The target was a cobalamin adenosyltransferase-like domain-containing protein from Clostridium, possibly a single domain of it. The site was a largely helical surface, edged by loops, where leucines and tyrosines lay among charged and polar side chains. The binder was an antibody Fv. All structures were computed, and every effect on binding was estimated from those models rather than measured.

Target sequence: MKKNIDLISYPFLNEDFGPVDHEVLTDYLSSILGRIYSLNTPLKEETFWLMDKVLHLNGSIRGKLAIFDSDIKYGLNLISKLKSYNKDRISGFVYPIGHPIACEYHVARGIAKRVCRNLYLLKKSGTKVPEILLDFSNLITNLLFLFSLEVNRLNNIQEKIFISKSY

Starting design: VH: QVQLVQSGAEVKKPGASVKVSCKASGYTFTNRFMNWVRQAPRQGLEWMGMIHHDSGYTEYAQKFKDRVTMTRDTSTSTVYMELSSLRSEDTAVYYCARSLGQGIIYSGLGYWGQGTLVTVSS VL: DIVMTQTPLSLSVTPGQPASISCRSSESLLLEDGTSLLYWYLHKPGQPPQLLIYLASNRASGVPDRFSGSGSGTDFTLKISRVEAEDVGVYYCMQDKSLPRTFGGGTKVEIK

Modelled complex:
């Protein structure tokens, strides 16, 4: 008797630690970005671009490399413009609060940090991880922070500075 | 095709206010800034400020900060620029201008309205 | 504010001859990837300004290939390889690196 196709997992999900762990995290990140896009963020073009590139990042370990120097350049241009717009807001750690969409970017950044960490773990485990993917994953984390600041700026919401008692 | 159609010419006395409209069509009226630029007779182009379509956030050049108000109506895809306490030096052609493309990188002024002459005379 | 300085203030050009316009910014317009946030506009009499060049060197859609932009950082040039009657007007550079956006003082191009 054939097992129902809806009860059969994708074969990758039962693999040991490896490319599948990267794929699960980047799929999750793309879904968070899709939610932000669908909430009609004021950064709709940038968020769609990032969501698209995260989907290409997803396939770039197991499949062909699909993150290119032009993607790094685009991301660095975004970072540079956003730093210019938010220069008076970049002074240290901030509480992850403000406009609901800014909060969503903070959540996305948390997942992006896990993506970045997982790529380093894959590299340590012997999986081939091209340097451009490590660079791009770090770029994503910096970009999402700036996206949160920009949404708050566009809504006239002040950042609240967090001063750690641990450091 | 992107089109920006502005309201007609106006003649005002010193001390009055003027409100110029800019109706947008040919693109989705979201995720962009509408800019206002003016040119006085025998003068160059002068950026006055901008308004974000979605949030209504405004950024004004310091020179105009106390006299300019920019608003938008998303239901009619229209932005407005109001300049108060008019002086003869405010005689100029006023242009609305939208960013070249969506997003931050291509935020230069790509599409321009036809211009609105505002004349301030006693 | 970033100051944009254009030279010359005016040009009188014989039809078919080249023209060159310089623009200098008081601060670097570079992004981290080497792209410069510099734009060129033509303001013809009786018309709104028209975008010619974006990001220092890219021609806008519909702009003839006789127009070219070059330069990086603080020094920029607009060249017209063969000036035609329809090219008459005032040319402006603009920076989009920081707010407020600022224009150069303009260069008037006339036909002899």

Residues are numbered sequentially along each chain, not by an antibody convention. In the starting model, CDR-H3 laid heavy I104 against target L43, K81 and L82, and heavy I105 against target Y74, N77 and L78. Light D96 formed a salt bridge with target K81, CDR-L1 gathered around target N77, and CDR-H2 covered target P42, R153 and L154. Each round made replacements in the running best, initially this design.

## Round 1: heavy I104F and S107D, light L31Y

Together, heavy I104F, heavy S107D and light L31Y were predicted to destabilize the complex severely. All three original residues had touched target K81: heavy I104 through packing and a backbone hydrogen bond, heavy S107 through a hydrogen bond, and light L31 through packing. The variant could not be placed reliably on the target. Two new rings may have crowded the lysine's surroundings, but no single replacement could be blamed.

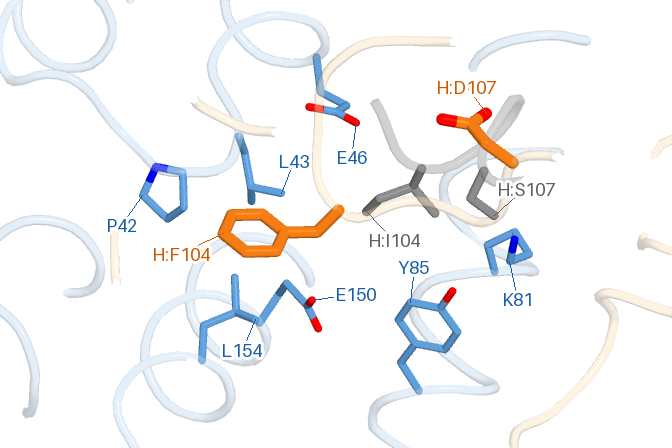
Heavy I104F and S107D are overlaid on the earlier pose near target L43, E46, K81 and Y85, with old side chains gray, new ones orange and target residues blue. The close-ups each come from a single predicted structure, whose polar contacts are dashed; the text follows the consensus of the predictions, so the two can differ.

## Round 2: heavy Y57F and G103K, light K97Y

The predicted effect of heavy Y57F, heavy G103K and light K97Y was strongly negative. In CDR-H2, phenylalanine removed the hydroxyl of heavy Y57, a residue that had hydrogen-bonded to target R153. Heavy G103 had only grazed target E45 and E46, and light K97 had made a backbone hydrogen bond with target S84. A lysine near two glutamates might look attractive, but no dependable model emerged to show such a pairing.

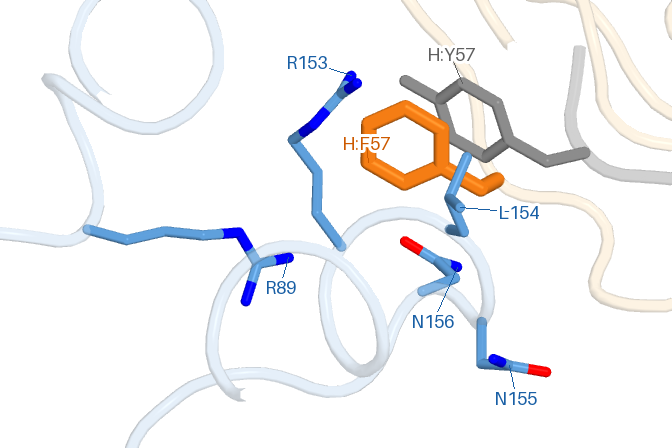
Heavy Y57F is shown with target R153, L154, N155 and N156.

## Round 3: heavy G103E, light L31Q and D33N

Combining heavy G103E with light L31Q and D33N also had a large negative predicted effect. In CDR-L1, light L31 had rested on target N77 and K81, while light D33 had touched target K73 and hydrogen-bonded to N77. The new contacts were uncertain. Putting an acid near target E45 and E46 while removing one near target K73 plausibly worsened the charge match. The starting design remained the running best.

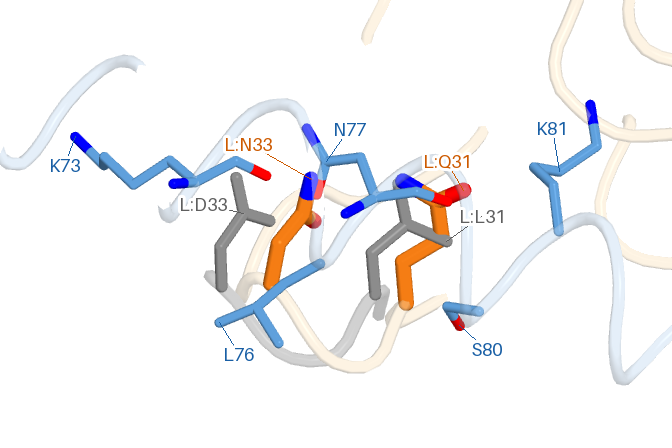
Light D33N and L31Q are superimposed on the earlier pose beside target K73, N77 and K81.

## Round 4: heavy I105L

Heavy I105L was predicted to stabilize the complex and became the running best. This CDR-H3 leucine kept the isoleucine's contacts with target Y74, N77 and L78, and added packing and a backbone hydrogen bond with target K81. Leucine is the same size but branches farther from the backbone, which may have fitted this helical surface better.

Other contacts shifted too. Heavy N31 gained a hydrogen bond to target E45, and heavy Y57 met target P42 and switched its hydrogen bond from target R153 to H99. Heavy F33 and S55 lost contacts with target L154.

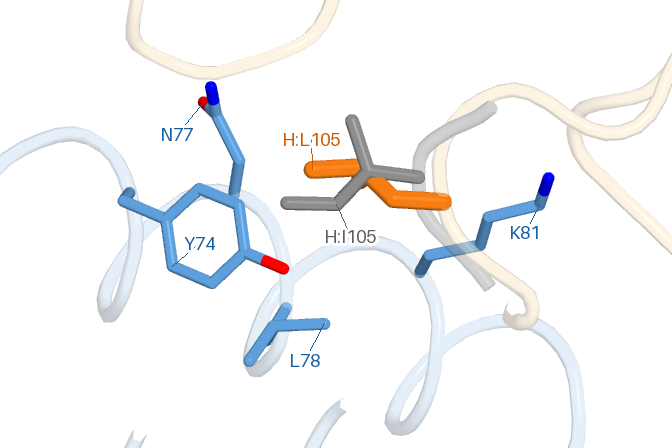
Heavy I105L is shown among target Y74, N77, L78 and K81.

## Round 5: light E32D

Shortening a CDR-L1 acid with light E32D had a negative predicted effect. The glutamate had leaned on target L76 and made a backbone hydrogen bond with target N77; aspartate kept only the bond. Since the charge was unchanged, the extra methylene probably mattered for reaching the leucine. A new contact between heavy I104 and target L78 did not compensate.

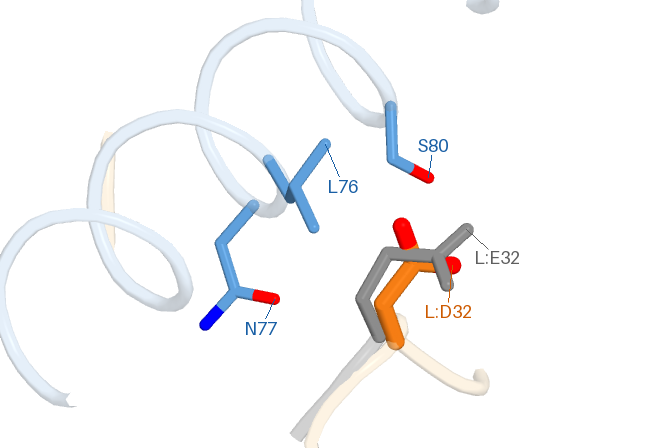
Light E32D appears beside target L76, N77 and S80.

## Round 6: heavy Y57S, light D96M and L99D

Heavy Y57S with light D96M and L99D was predicted to destabilize the complex greatly. Serine removed a ring that had covered target P42, L154 and N155. In CDR-L3, methionine could not preserve the salt bridge to target K81, and aspartate put a charge where leucine had met target Y85. Any of these could have contributed, and the variant had no trustworthy placement.

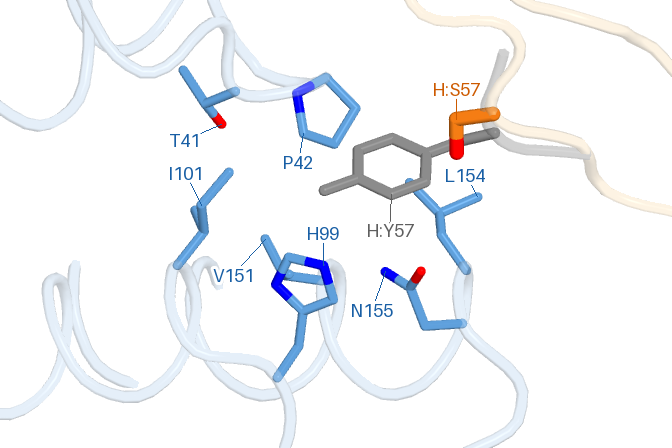
Heavy Y57S is laid onto the earlier pose near target P42, H99, L154 and N155.

## Round 7: light L31Y

Tried alone, light L31Y was predicted to destabilize the complex. In the running best, the leucine touched only target N77, whereas tyrosine reached K81 as well. However, the hydrogen bonds from heavy N31 to target E45 and from heavy Y57 to target H99 disappeared, as did the packing of heavy I104 against target L43. The larger ring may have shifted the whole Fv, so that a local gain cost more elsewhere.

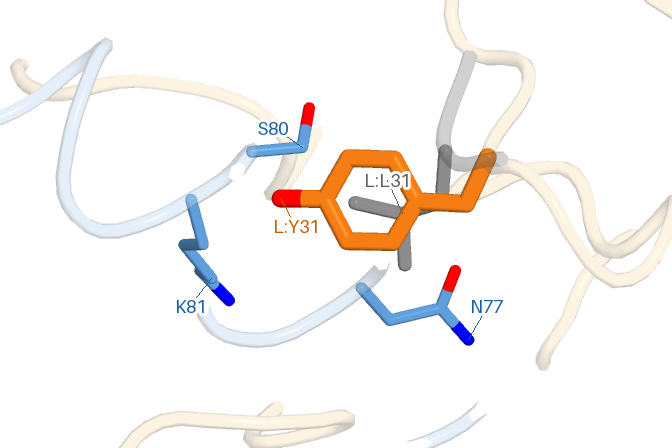
Light L31Y is shown with target N77, S80 and K81.

## Round 8: heavy Y57K, light D96G and S98D

For heavy Y57K, light D96G and light S98D, the predicted effect was sharply negative. The set removed both the aromatic ring against target P42 and L154 and the acid paired with target K81. It also replaced a serine that had hydrogen-bonded to target S84. The modelled arrangement was too uncertain to interpret, though the first two losses echoed round 6.

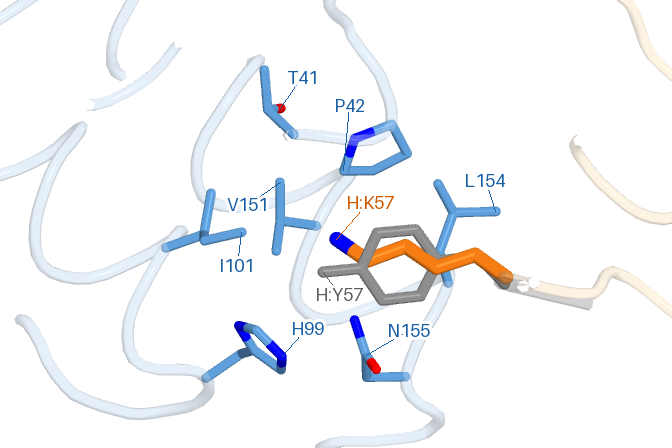
Heavy Y57K is overlaid on the earlier pose among target P42, H99, L154 and N155.

## Round 9: light D96E

The conservative replacement light D96E had a negative predicted effect. Glutamate retained the salt bridge with target K81 but lost the backbone hydrogen bond to it. Heavy Y57 moved from target P42 and H99 back to R153, and heavy N31 lost its hydrogen bond to target E45. Charge alone was apparently insufficient here: the shorter aspartate probably held the loop at a distance that allowed both interactions.

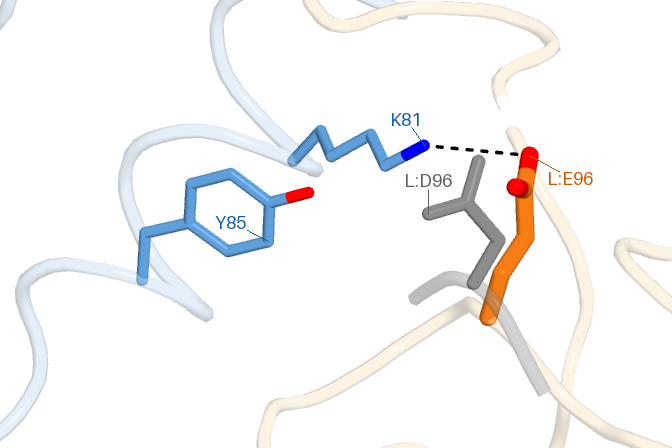
Light D96E appears next to target K81 and Y85.

## Round 10: heavy N31R and G103Y, light E32H

Heavy N31R, heavy G103Y and light E32H were together predicted to destabilize the complex severely. Heavy N31, in CDR-H1, had hydrogen-bonded to target E45, heavy G103 had skirted target E45 and E46, and light E32 had contacted target L76 and N77. No reliable new contacts could be read. A bulky residue in place of glycine may have strained CDR-H3, but that change was not isolated.

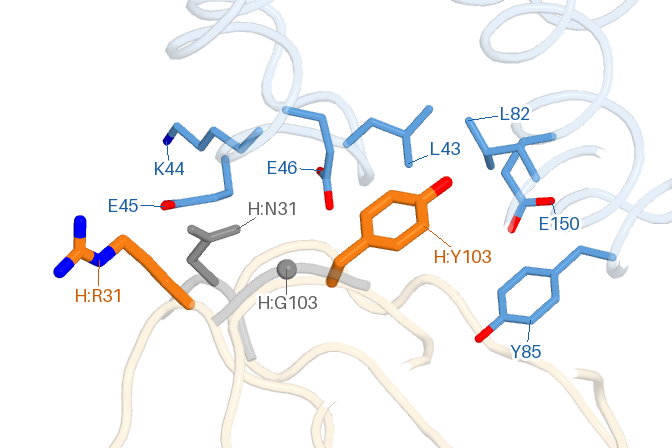
Heavy G103Y and N31R are superimposed on the earlier pose near target K44, E45 and E46.

## Round 11: light L99P

Light L99P had a large positive predicted effect and joined heavy I105L in the running best. Proline lay against target Y85, just as leucine had, and the only added contact was a hydrogen bond from neighboring light S98 to the backbone of target S84. The contacts alone hardly explained so large a gain. Proline restricts backbone rotation, so it may have held CDR-L3 in a shape suited to the helix.

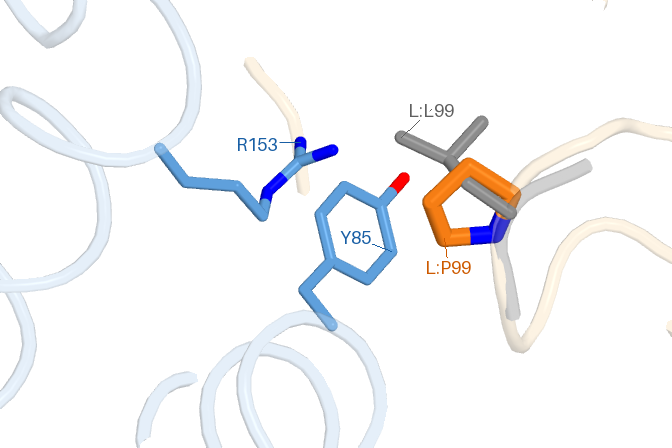
Light L99P is shown with target Y85 and R153.

## Round 12: heavy I104D

The single replacement heavy I104D was predicted to destabilize the complex greatly. The isoleucine had nestled among target L43, E46, L78 and L82, with backbone hydrogen bonds to target E46 and K81. With aspartate, the Fv found no convincing position. Burying a carboxylate among three leucines and beside a glutamate would sacrifice hydrophobic packing, strip water from a charge and invite repulsion, which likely explained the result.

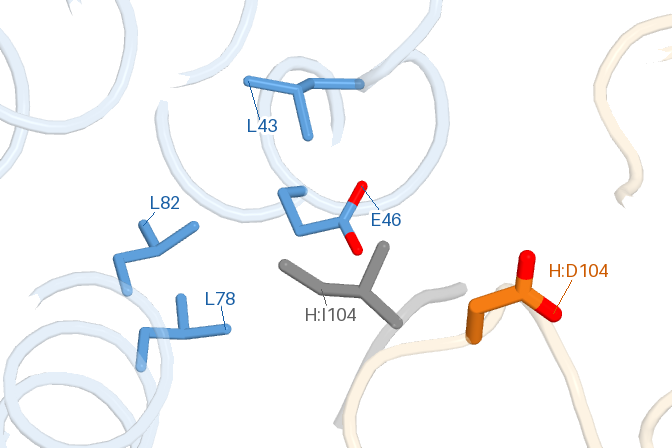
Heavy I104D is shown among target L43, E46, L78 and L82.

## Round 13: heavy S107T, light K97M and R101F

Together, heavy S107T, light K97M and light R101F were predicted to stabilize the complex, and all three entered the running best. Heavy S107 had by then only brushed target K81 and Y85, whereas threonine hydrogen-bonded to K81. Light M97 stayed against target S84 without the lysine's backbone hydrogen bond. Light R101 had held a positive charge close to target K81; phenylalanine removed it and lightly touched target Y85.

Elsewhere, heavy S55 gained a backbone hydrogen bond with target N40, while hydrogen bonds from heavy Y57 to target H99 and from light S98 to target S84 were lost. Reduced repulsion around target K81 was a plausible reason for the gain, but the credit belonged to the set.

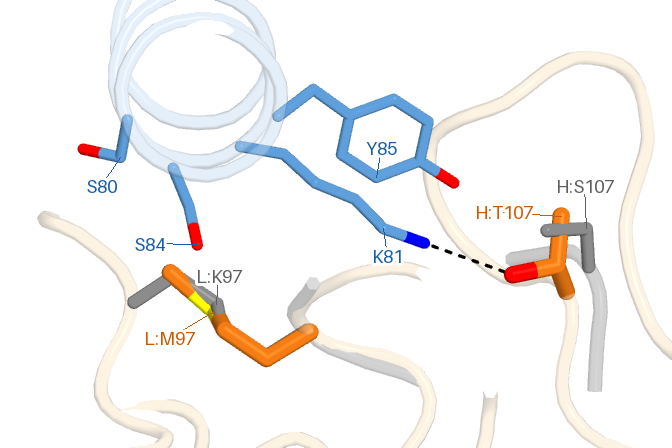
Light K97M and heavy S107T appear with target S80, K81, S84 and Y85.

## Round 14: heavy G103R and I104D, light E27Q

The predicted effect of heavy G103R, heavy I104D and light E27Q was strongly negative. Arginine replaced the glycine near target E45 and E46, aspartate again replaced the isoleucine among the target's leucines, and glutamine neutralized an acid that had formed a salt bridge with target K87. The variant's placement was unreliable. Judging from round 12, heavy I104D could have been enough, so little could be concluded about the other two.

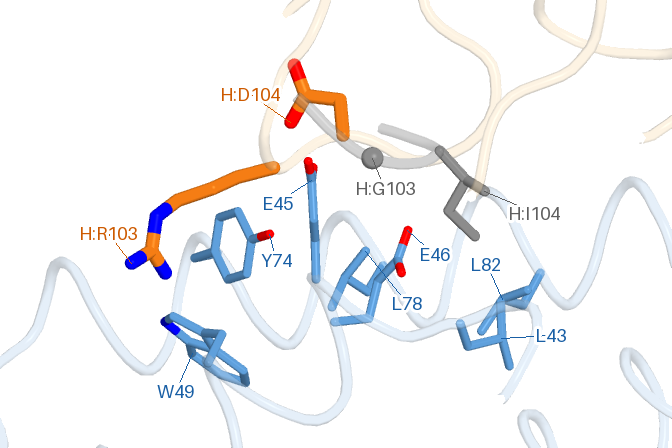
Heavy I104D and G103R are shown near target L43, E45, E46, L78 and L82.

## The resulting design and the target's preferences

The overall best was the design from round 13, carrying heavy I105L and S107T with light K97M, L99P and R101F. Relative to the start, their combined predicted effect was strongly positive.

Final design: VH: QVQLVQSGAEVKKPGASVKVSCKASGYTFTNRFMNWVRQAPRQGLEWMGMIHHDSGYTEYAQKFKDRVTMTRDTSTSTVYMELSSLRSEDTAVYYCARSLGQGILYTGLGYWGQGTLVTVSS VL: DIVMTQTPLSLSVTPGQPASISCRSSESLLLEDGTSLLYWYLHKPGQPPQLLIYLASNRASGVPDRFSGSGSGTDFTLKISRVEAEDVGVYYCMQDMSPPFTFGGGTKVEIK

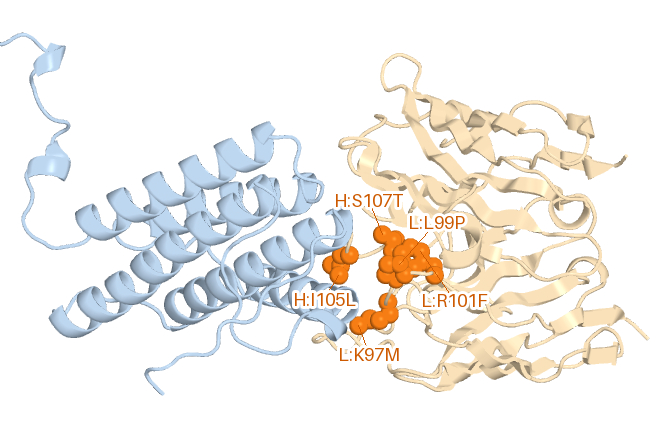
The whole final complex is shown with the target pale blue, the binder pale orange and side chains that differ from the start as orange spheres.

The predictions favored an aliphatic center in CDR-H3: isoleucine at heavy 104 against target L43, L78 and L82, and leucine at heavy 105 against target Y74, N77, L78 and K81. Target K81 was the polar hub, better served by aspartate than glutamate at light 96. Threonine at heavy 107 and uncharged, hydrophobic residues at light 97 and 101 were favored as a group. Along the same helix, the models preferred proline at light 99 against target Y85, glutamate at light 32 reaching target L76, and leucine over tyrosine at light 31.

The clearest thing to avoid was an acid at heavy 104. Keeping heavy G103 and Y57 also looked prudent, although both were only ever replaced alongside other residues. Even replacements that preserved charge were disfavored at light 32 and 96, so the models called for matching side-chain length as well as chemistry.